The target was ribonuclease VapC from bacteria, a member of a family of toxins that cut RNA. The binder was a nanobody, a single antibody domain that reaches its target mainly through three loops, CDR1 to CDR3. Residues are numbered sequentially along each chain shown, not by an antibody scheme.

Target sequence: MRSESVDSYLAMVDSNIFVYAHDLQASEKREIAKRLIRTLSDEGRLVITVQIVHEFCAVMMRKQRQGLAQFDSIRELAEEMMATAQVLPLTPAITRRALHGVERYQLAFWDALIWAAAREYGIPTLYSEDFHAGATLEGVDIVNPFAPSGV
Starting design: QVQLVESGGGSVQAGGSLRLSCAASGRTSDFVRMAWFRQAPGKERENVAVIIIKGNIKYYAESVKGRFTISRDNAKNTVYLQMNSLKPEDTAVYYCAALEISDDDDDEVEFKVYWGQGTQVTVSS

Predicted starting complex, target first:
């Protein structure tokens, strides 16, 4: 049987995309983020790490302190994230890979952790706004869904 | 050479059960995860269940959650899909897939996916 490159891939989605999906003041990015999340979830491809959930919650709690969100809504949204995505743990191997990514690719540390998780779990696509859009780092394609080619 | 061979497909009435097997042969030590996919006529192939080998982490599509169970026999390089409470909507060709990460050099990392030939599952009313 010949091996075949076919879309069998899980995709990891960074916390900012979840934040945009609930941001009433970013209408175009909100609709793109909502559509991406829904598509990946419906196809059984949506992956996040516990760090991504933690980062989402931290951002939303900052919005709550600014009067832009309610805590009960934050709880409900976090539960929805954990129910609709495959939530993967962080491991020492992921930390070692992240430190390698900082040294070799000059990734910011928190970005390096997300990339490292995708690398270690064999997640070939990472949707993120925040770094190296269009780059492939050790088999992980980093895609900005808000860029003109990423719509 | 890596080969994946599915078995256990067949016909069953709605509400019934089937157990699919996927036997992997060849060099399998670099597999990171294995999965079951399915494709119904006229539809795109969809992921049904995933097992991440390290940590034994399992994921299921919402449409099969609670009814299907993925498992792996570590000694035999075999992954299973136990399908219970089958519905006509589960009718499809079921494919086993394995993802390998090959890494001789940071600049030469490749994610490679191996596919089985598929096994037909037919669920009648």
């Amino acid at each position: 049987m010949r091996s075949e490159s076919v879309d069998s891939y899980l995709a990891m989605v960074d916390s900012n995309i979840f934040v945009y999906a609930h941001d009433l003041q970013a209408s175009e990015k909100r609709e793109i983020a909502k559509r991406l999340i829904r598509t990946l979830s419906d196809e059984g491809r949506l992956v996040i790490t516990v760090q991504i959930v933690h980062e989402f919650c931290a951002v939303m709690m900052r919005k709550q302190r600014q009067g832009l969100a309610q805590f009960d809504s934050i709880r409900e949204l976090a539960e929805e994230m954990m129910a609709t995505a495959q939530v993967l743990p962080l491991t020492p191997a992921i930390t070692r890979r992240a430190l390698h990514g900082v040294e070799r690719y000059q990734l910011a540390f928190w970005d390096a952790l997300i990339w490292a998780a995708a690398r270690e779990y064999g997640i070939p696509t990472l949707y993120s706004e925040d770094f190296h859009a269009g780059a492939t780092l050790e088999g992980v394609d980093i895609v900005n869904p808000f860029a003109p080619s990423g719509v | 050479q890596v080969q994946l061979v599915e078995s256990g497909g067949g016909s069953v009435q709605a509400g019934g059960s089937l157990r699919l097997s996927c036997a992997a042969s060849g060099r399998t030590s670099d597999f990171v995860r294995m999965a079951w996919f399915r494709q119904a006529p006229g539809k795109e192939r969809e992921n049904v269940a995933v097992i991440i080998i390290k940590g034994n982490i399992k994921y299921y599509a919402e449409s099969v959650k609670g009814r299907f169970t993925i498992s792996r026999d570590n000694a035999k390089n075999t992954v299973y899909l136990q399908m219970n409470s089958l519905k006509p909507e589960d009718t499809a060709v079921y494919y086993c897939a394995a993802l390998e990460i090959s890494d001789d050099d940071d600049d030469e990392v490749e994610f490679k996916v191996y596919w089985g030939q598929g096994t037909q599952v037919t669920v009648s009313s």

Every structure and every change in binding described here was computed; none was measured.

In its modelled pose, the starting design laid all three loops on the target. From CDR1, Val32 packed on the target's Tyr121, while Arg33 lay against Leu10 and hydrogen-bonded to the backbone of Gly122. From CDR2, Val50, Ile52, Ile57 and Tyr59 covered Leu10, Gly44, Gln86, Leu88, Pro89 and Tyr121. CDR3 brought Leu99 and Val113 to Tyr9, Ile101 to Gly122, Val109 to Arg119 and Glu138, and Phe111 to a surface formed by Gly122, Ile123, Pro124 and Gly139. Its Asp103 and Asp107 formed salt bridges with the target's Arg119 and Arg104.

Each mutant below was built from the best design so far, and replaced it only if predicted to bind better.

### Mutant 1: Phe111Ile

This substitution swapped the CDR3 ring that packed on the target's Gly122, Ile123, Pro124 and Gly139 for a smaller, branched aliphatic side chain. With Phe111Ile, the predicted association of this binder with the target seemed to deteriorate sharply, so the starting design stayed the best design so far. The model found no trustworthy placement for the mutant, which leaves no new contacts to explain the result.

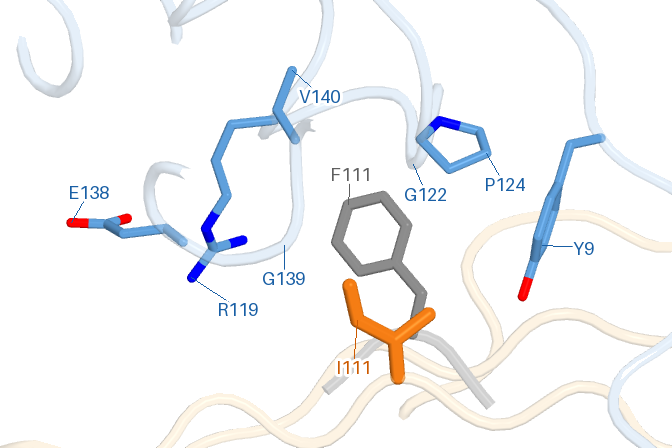
Phe111Ile near the target's Gly122, Pro124 and Gly139, with the old side chain in gray, the new one in orange and target residues in blue, the variant laid onto the earlier pose. Here and below, any dashes link polar atoms that lie close in one sampled model; the description keeps to bonds found in a majority of the models.

### Mutant 2: Phe111Tyr

Here the same Phe111, on the same patch of target, kept its ring and gained a hydroxyl group. Of the two, the best design so far and the Phe111Tyr variant, the better predicted binder was the best design so far, by a wide margin. Again no dependable pose emerged. The hydroxyl is the only difference, so its added size or polarity was probably unwelcome in this setting.

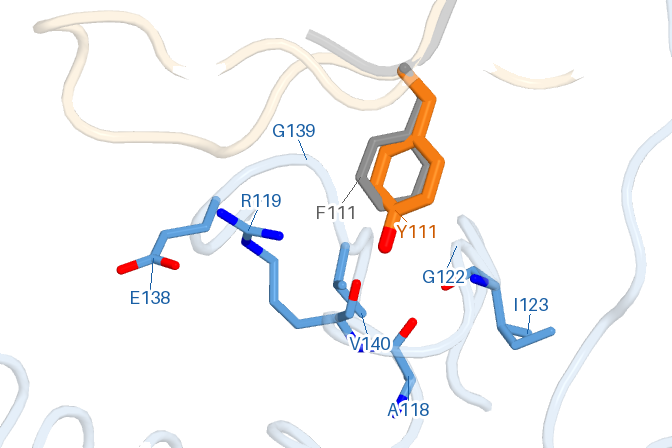
Phe111Tyr near the target's Gly122, Ile123 and Gly139, with the variant laid onto the earlier pose.

### Mutant 3: Val109Gln

Val109, in CDR3, packed on the target's Arg119 and Glu138. The substitution put a longer, polar amide there. Here's what Val109Gln did to this binder, according to the model: it lowered affinity, and by a lot. The starting design was kept. Glutamine could in principle hydrogen-bond with either neighbor, but with no reliable pose the cause stayed open.

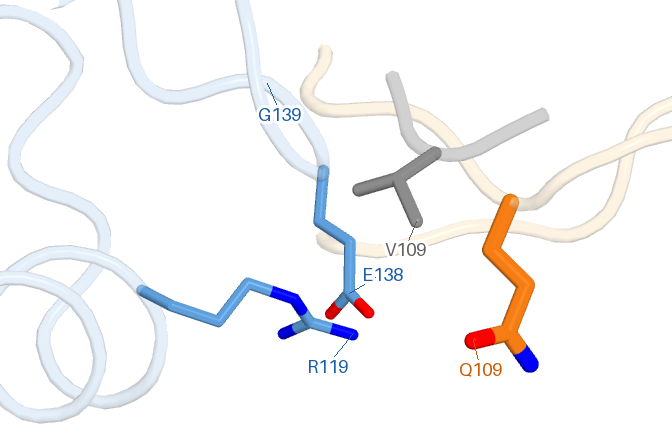
Val109Gln near the target's Arg119, Glu138 and Gly139, with the variant laid onto the earlier pose.

### Mutant 4: Ile101Leu and Val113Ala

Two CDR3 residues changed together. Ile101 packed on the target's Gly122, and Val113 on its Tyr9. Leucine has the same size as isoleucine but a different shape; alanine is smaller than valine. Put simply, Ile101Leu with Val113Ala was predicted to make this binder stick to the target much less tightly, and the starting design was retained. No pose could be trusted, and nothing separated the two substitutions.

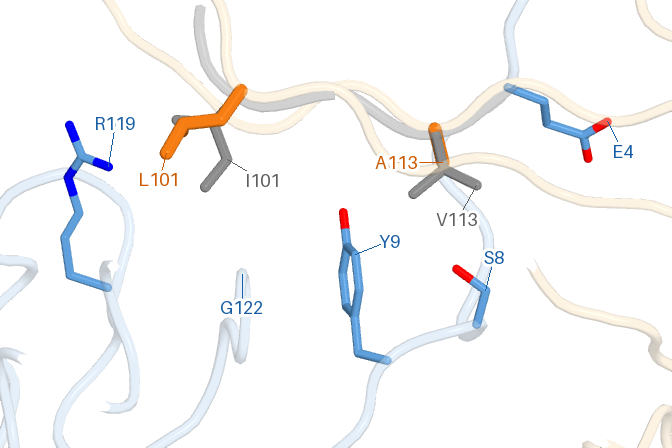
Ile101Leu and Val113Ala near the target's Tyr9, Arg119 and Gly122, with the variant laid onto the earlier pose.

### Mutant 5: Gly55Leu

Gly55, in CDR2, had no side chain and no steady contact with the target. With Gly55Leu, the predicted association of this binder with the target seemed to improve, and this mutant became the best design so far. Leu55 packed on the target's Tyr121, while Leu99 now reached Gly122 and Phe111 reached Val140. The likely reason is that a nonpolar side chain covered an aromatic one that had room for it.

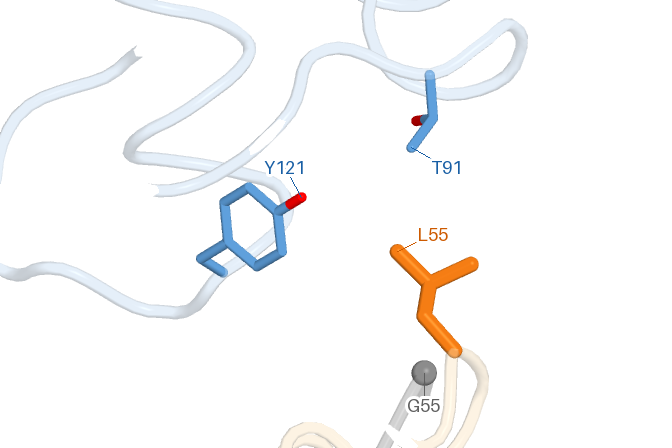
Gly55Leu beside the target's Thr91 and Tyr121.

### Mutant 6: Glu110Asp and Phe111Ile

With Leu55 in place, two neighbors in CDR3 changed. Glu110 had no steady contact; Phe111 packed on the target's Gly122, Ile123, Pro124, Gly139 and Val140. Of the two, the best design so far and the Glu110Asp, Phe111Ile variant, the better predicted binder was clearly the best design so far, which was kept. The mutant had no dependable pose, and the pair alone could not show which change did the harm.

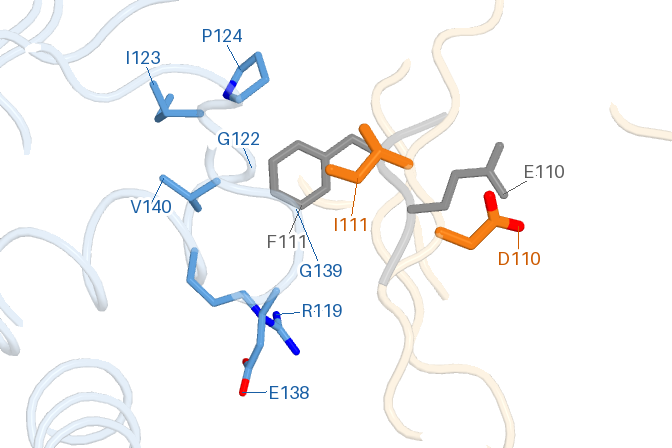
Glu110Asp and Phe111Ile near the target's Gly122, Pro124, Gly139 and Val140, with the variant laid onto the earlier pose.

### Mutant 7: Phe111Leu

Phe111, still on that same five-residue patch, was replaced by a flexible aliphatic side chain. Here's what Phe111Leu did to this binder in the prediction: it lowered affinity substantially. The Leu55 design remained the best design so far. The mutant's placement was too uncertain to read contacts from, though losing the flat aromatic ring may have mattered in this background.

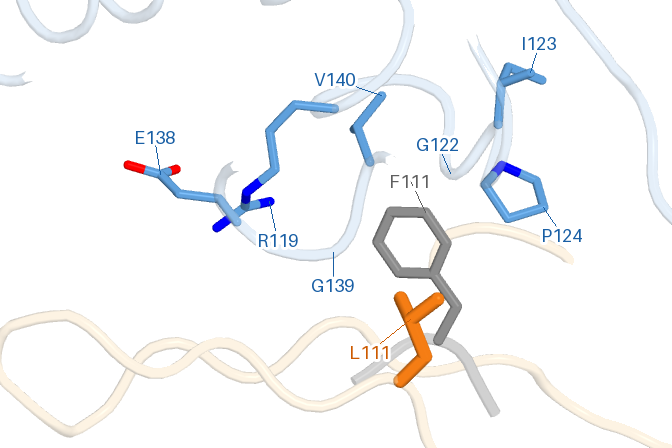
Phe111Leu near the target's Gly122, Ile123, Pro124 and Val140.

### Mutant 8: Phe111Ile

This substitution returned on its own, now in the design carrying Leu55. The old ring still packed on the target's Gly122, Ile123, Pro124, Gly139 and Val140. Put simply, Phe111Ile was predicted to make this binder stick to the target far less tightly, so the Leu55 design was kept. Once more no pose was reliable; evidently Leu55 did not make isoleucine acceptable here.

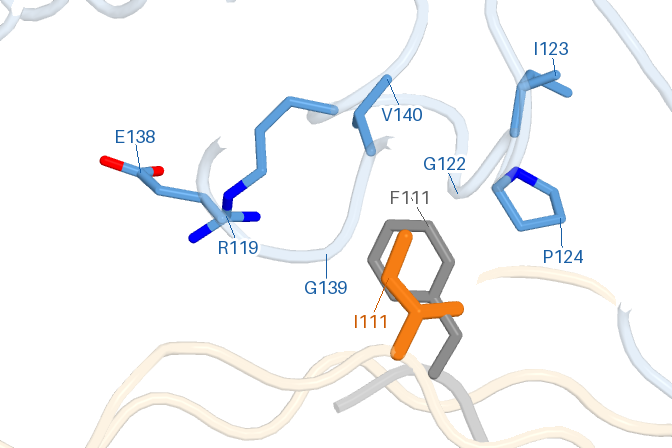
Phe111Ile, in the design with Leu55, near the target's Gly122, Pro124, Gly139 and Val140.

### Mutant 9: Leu99Val and Phe111Ile

Two CDR3 residues changed at once: Leu99, which packed on the target's Gly122, and Phe111, on its familiar patch. With Leu99Val and Phe111Ile, the predicted association of this binder with the target seemed to improve, and the double mutant became the best design so far. Val99 packed on Tyr9 and Gly122, and Ile111 on Gly122, Pro124 and Gly139. Val109 gained a backbone-to-backbone hydrogen bond with Gly139, while Asp106 lost its contacts with His100 and Arg104. Since Phe111Ile had failed alone, the smaller valine may have let the loop resettle, but Leu99Val was not tested by itself.

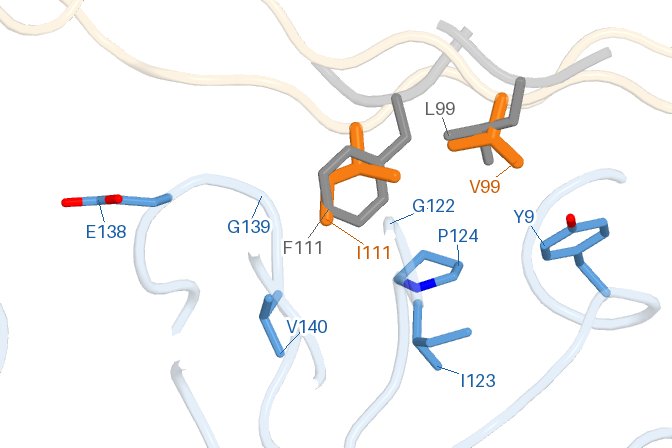
Leu99Val and Phe111Ile near the target's Tyr9, Gly122, Pro124 and Gly139.

### Mutant 10: Arg33Asn

By now Arg33, in CDR1, hydrogen-bonded to the target's Tyr9 and to the backbone of Tyr121, and packed on Ile123. Of the two, the best design so far and the Arg33Asn variant, the better predicted binder was the variant, by a large margin, and it was carried forward. Asn33 kept both hydrogen-bonding partners and added the backbone of Gly122. Nearby, Ala35 now packed on Tyr9 and Val50 on Leu10. A short, neutral amide probably met these polar groups without arginine's bulk and charge.

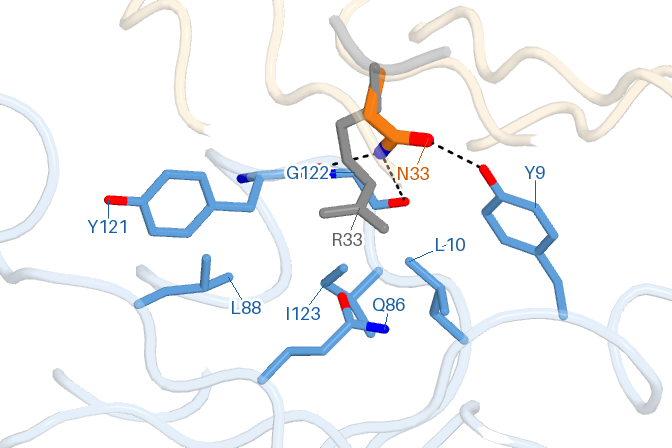
Arg33Asn near the target's Tyr9, Tyr121, Gly122 and Ile123.

### Mutant 11: Asn33Gly and Tyr59Thr

This mutant removed the new Asn33 side chain, with its hydrogen bonds to Tyr9 and the backbone of Tyr121 and Gly122, and shortened Tyr59, a CDR2 residue packed on the target's Gln86. Here's what Asn33Gly with Tyr59Thr did to this binder, as computed: it lowered affinity greatly. The Asn33 design was kept. Gly33 only grazed Tyr9; Thr59 stayed on Gln86 and hydrogen-bonded to the backbone of Gly44, but the whole binder shifted. Glycine cannot replace asparagine's side-chain hydrogen bonds, which may be part of the loss, though the changes were not separated.

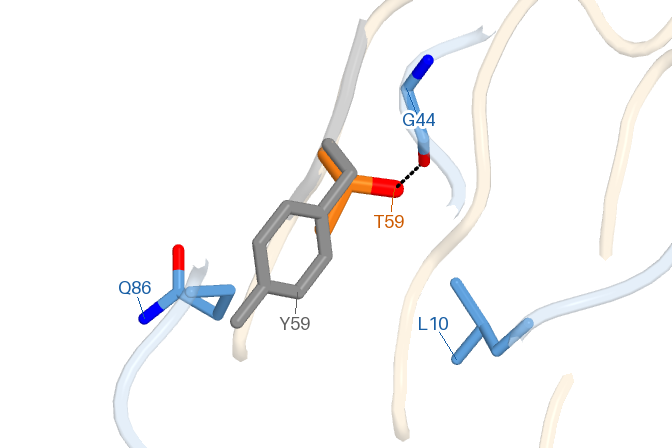
Tyr59Thr near the target's Leu10, Gly44 and Gln86, with the old binder laid onto the new pose.

### Mutant 12: Glu110Ser

Glu110, in CDR3, made only marginal contact with the target's Gly139. The substitution replaced its charge with a small hydroxyl-bearing side chain. Put simply, Glu110Ser was predicted to make this binder stick to the target about as before, and the Asn33 design stayed in place. Ser110 touched Gly139 just as lightly, so the charge was probably doing little at the interface.

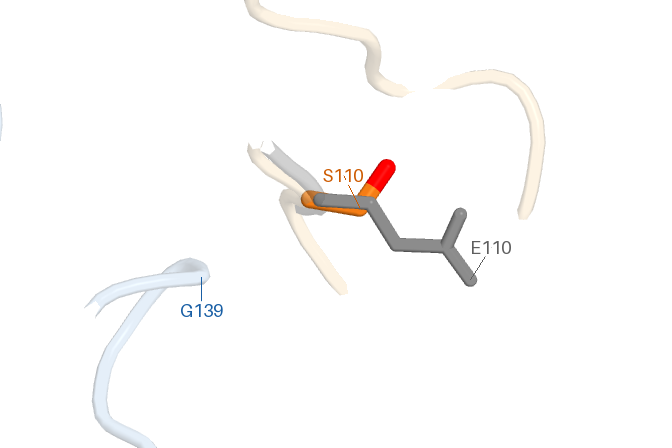
Glu110Ser beside the target's Gly139.

### Mutant 13: Val50Met and Val109Gln

Val50, in CDR2, packed on the target's Leu10. Val109 packed on Glu138 and shared a backbone-to-backbone hydrogen bond with Gly139. With Val50Met and Val109Gln, the predicted association of this binder with the target seemed to hold, and the best design so far was unchanged. Met50 still covered Leu10, one nonpolar side chain replacing another. Gln109 kept its earlier contacts and added a hydrogen bond to Arg119.

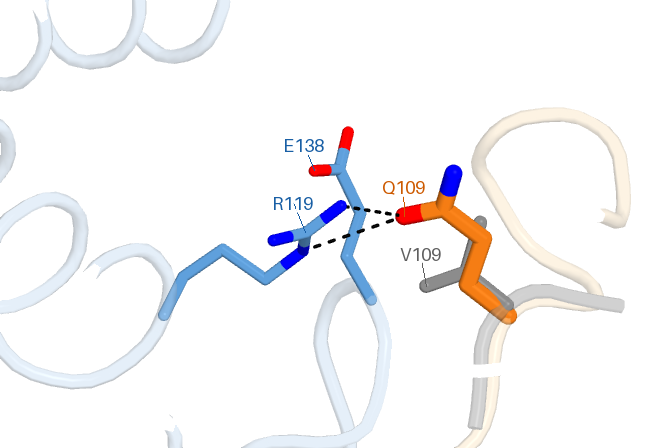
Val109Gln, from the mutant that also carried Val50Met, near the target's Arg119 and Glu138.

### Mutant 14: Tyr59Phe and Ile111Thr

Tyr59 packed on the target's Gln86, and Ile111 on Gly122, Pro124, Gly139 and Val140. One substitution removed a hydroxyl; the other introduced one. Of the two, the best design so far and the Tyr59Phe, Ile111Thr variant, the better predicted binder was neither, so the earlier design was kept. Phe59 packed on Gln86 and Leu88. Thr111 lost contact with Gly122 and Val140 but hydrogen-bonded to the backbone of Glu138 and Gly139, perhaps balancing the exchange.

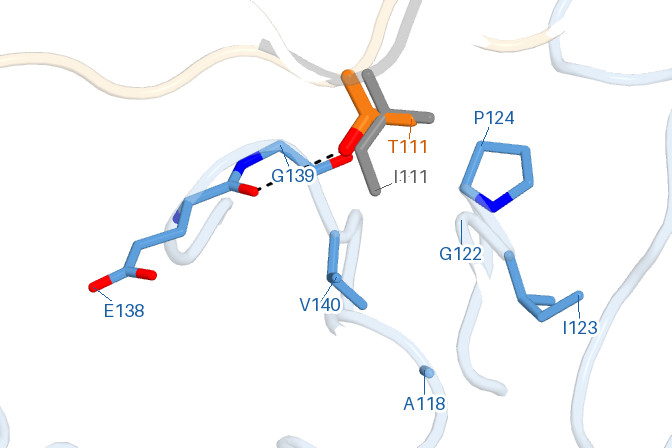
Ile111Thr, from the mutant that also carried Tyr59Phe, near the target's Pro124, Glu138 and Gly139.

### Mutant 15: Leu55Ile and Tyr59Glu

Both changes fell in CDR2, where Leu55 packed on the target's Tyr121 and Tyr59 on Gln86. Here's what Leu55Ile with Tyr59Glu did to this binder, by prediction: it lowered affinity, and the best design so far stood. Ile55 kept Tyr121 and added Pro89, and Glu59 still lay on Gln86, but Val113 lost Pro124. Trading an aromatic ring for a negative charge is the likelier weakness, although the two were not tested apart.

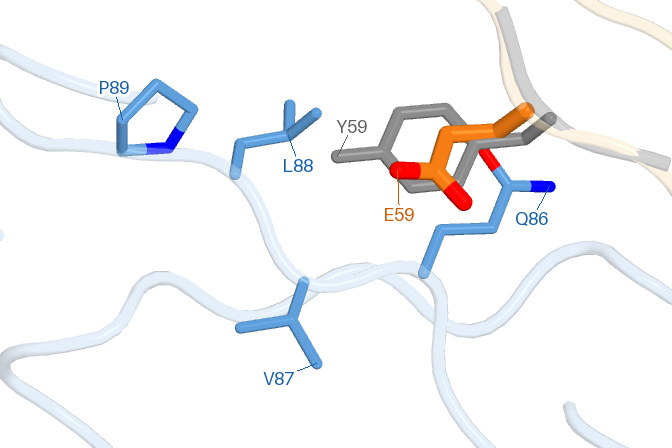
Tyr59Glu, from the mutant that also carried Leu55Ile, near the target's Gln86, Leu88 and Pro89.

### Mutant 16: Ile52Gly and Val109Arg

Ile52, in CDR2, packed on the target's Tyr121; Val109, in CDR3, packed on Glu138 and bonded to Gly139 through its backbone. Put simply, Ile52Gly with Val109Arg was predicted to make this binder stick to the target much less tightly, and the earlier design was kept. Gly52 had no steady contact. Arg109 kept the backbone bond but lost the packing on Glu138, and formed no salt bridge with it. Losing a nonpolar side chain at 52 probably hurt, but arginine's share is unknown.

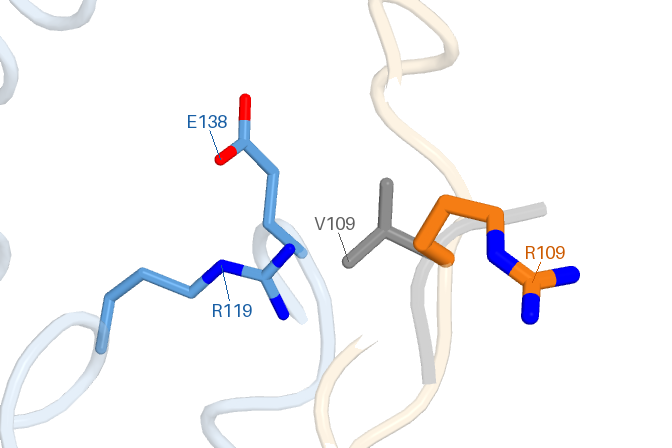
Val109Arg, from the mutant that also carried Ile52Gly, near the target's Arg119 and Glu138.

### Mutant 17: Ala97Phe

Ala97, at the start of CDR3, packed on the target's Tyr9. The substitution put a large aromatic ring in place of a methyl group. With Ala97Phe, the predicted association of this binder with the target seemed to deteriorate badly, and the best design so far was kept. Phe97 still packed on Tyr9, but Asn33 lost its bond to the Gly122 backbone, Ala35 lost Tyr9 and Ile111 lost Val140. The ring was probably too bulky for this spot.

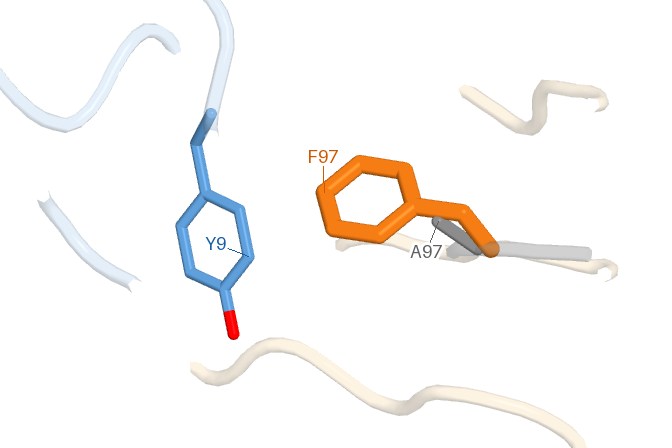
Ala97Phe beside the target's Tyr9.

### The best design overall

The best predicted binder was the Arg33Asn mutant, which also carried Gly55Leu, Leu99Val and Phe111Ile. Its modelled affinity was far better than that of the starting design.

Final design: QVQLVESGGGSVQAGGSLRLSCAASGRTSDFVNMAWFRQAPGKERENVAVIIIKLNIKYYAESVKGRFTISRDNAKNTVYLQMNSLKPEDTAVYYCAAVEISDDDDDEVEIKVYWGQGTQVTVSS

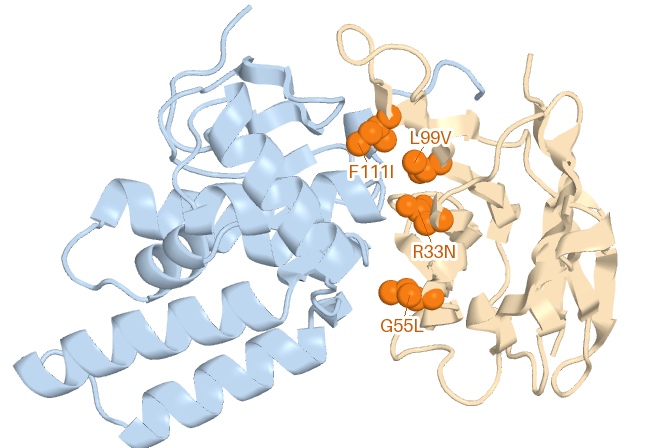
The whole final complex, with the target in pale blue, the binder in pale orange and the side chains that differ from the start as orange spheres.

### What this target wants from a binder

The predictions favor a mostly nonpolar surface with a few well-placed polar contacts. At position 33, they favor a short, neutral side chain such as asparagine, which can hydrogen-bond to Tyr9 and to the backbone of Tyr121 and Gly122. At 55, they favor leucine over glycine, to cover Tyr121. Ile52 packs there too, and is best left nonpolar, though its loss was tested only alongside Val109Arg.

In CDR3, small residues suit the area around Tyr9: alanine at 97, and apparently valine at 99. Position 111 depends on its surroundings. Isoleucine failed with Leu99 but worked with Val99, and threonine was tolerated later alongside Tyr59Phe, so 99 and 111 are best designed together. Position 109 also depends on context: glutamine failed in the starting design but was tolerated later beside Val50Met.

At 59, an aromatic residue looks safest on Gln86, since the mutants with threonine or glutamate there fared worse, each with a second change. Position 110 has room to vary. Asp107, whose salt bridge with Arg104 appears in both the first and final designs, is worth keeping, though it was never tested. The main things to avoid are bulk at 97, loss of the side chain at 33, and changes to 111 made without regard to 99.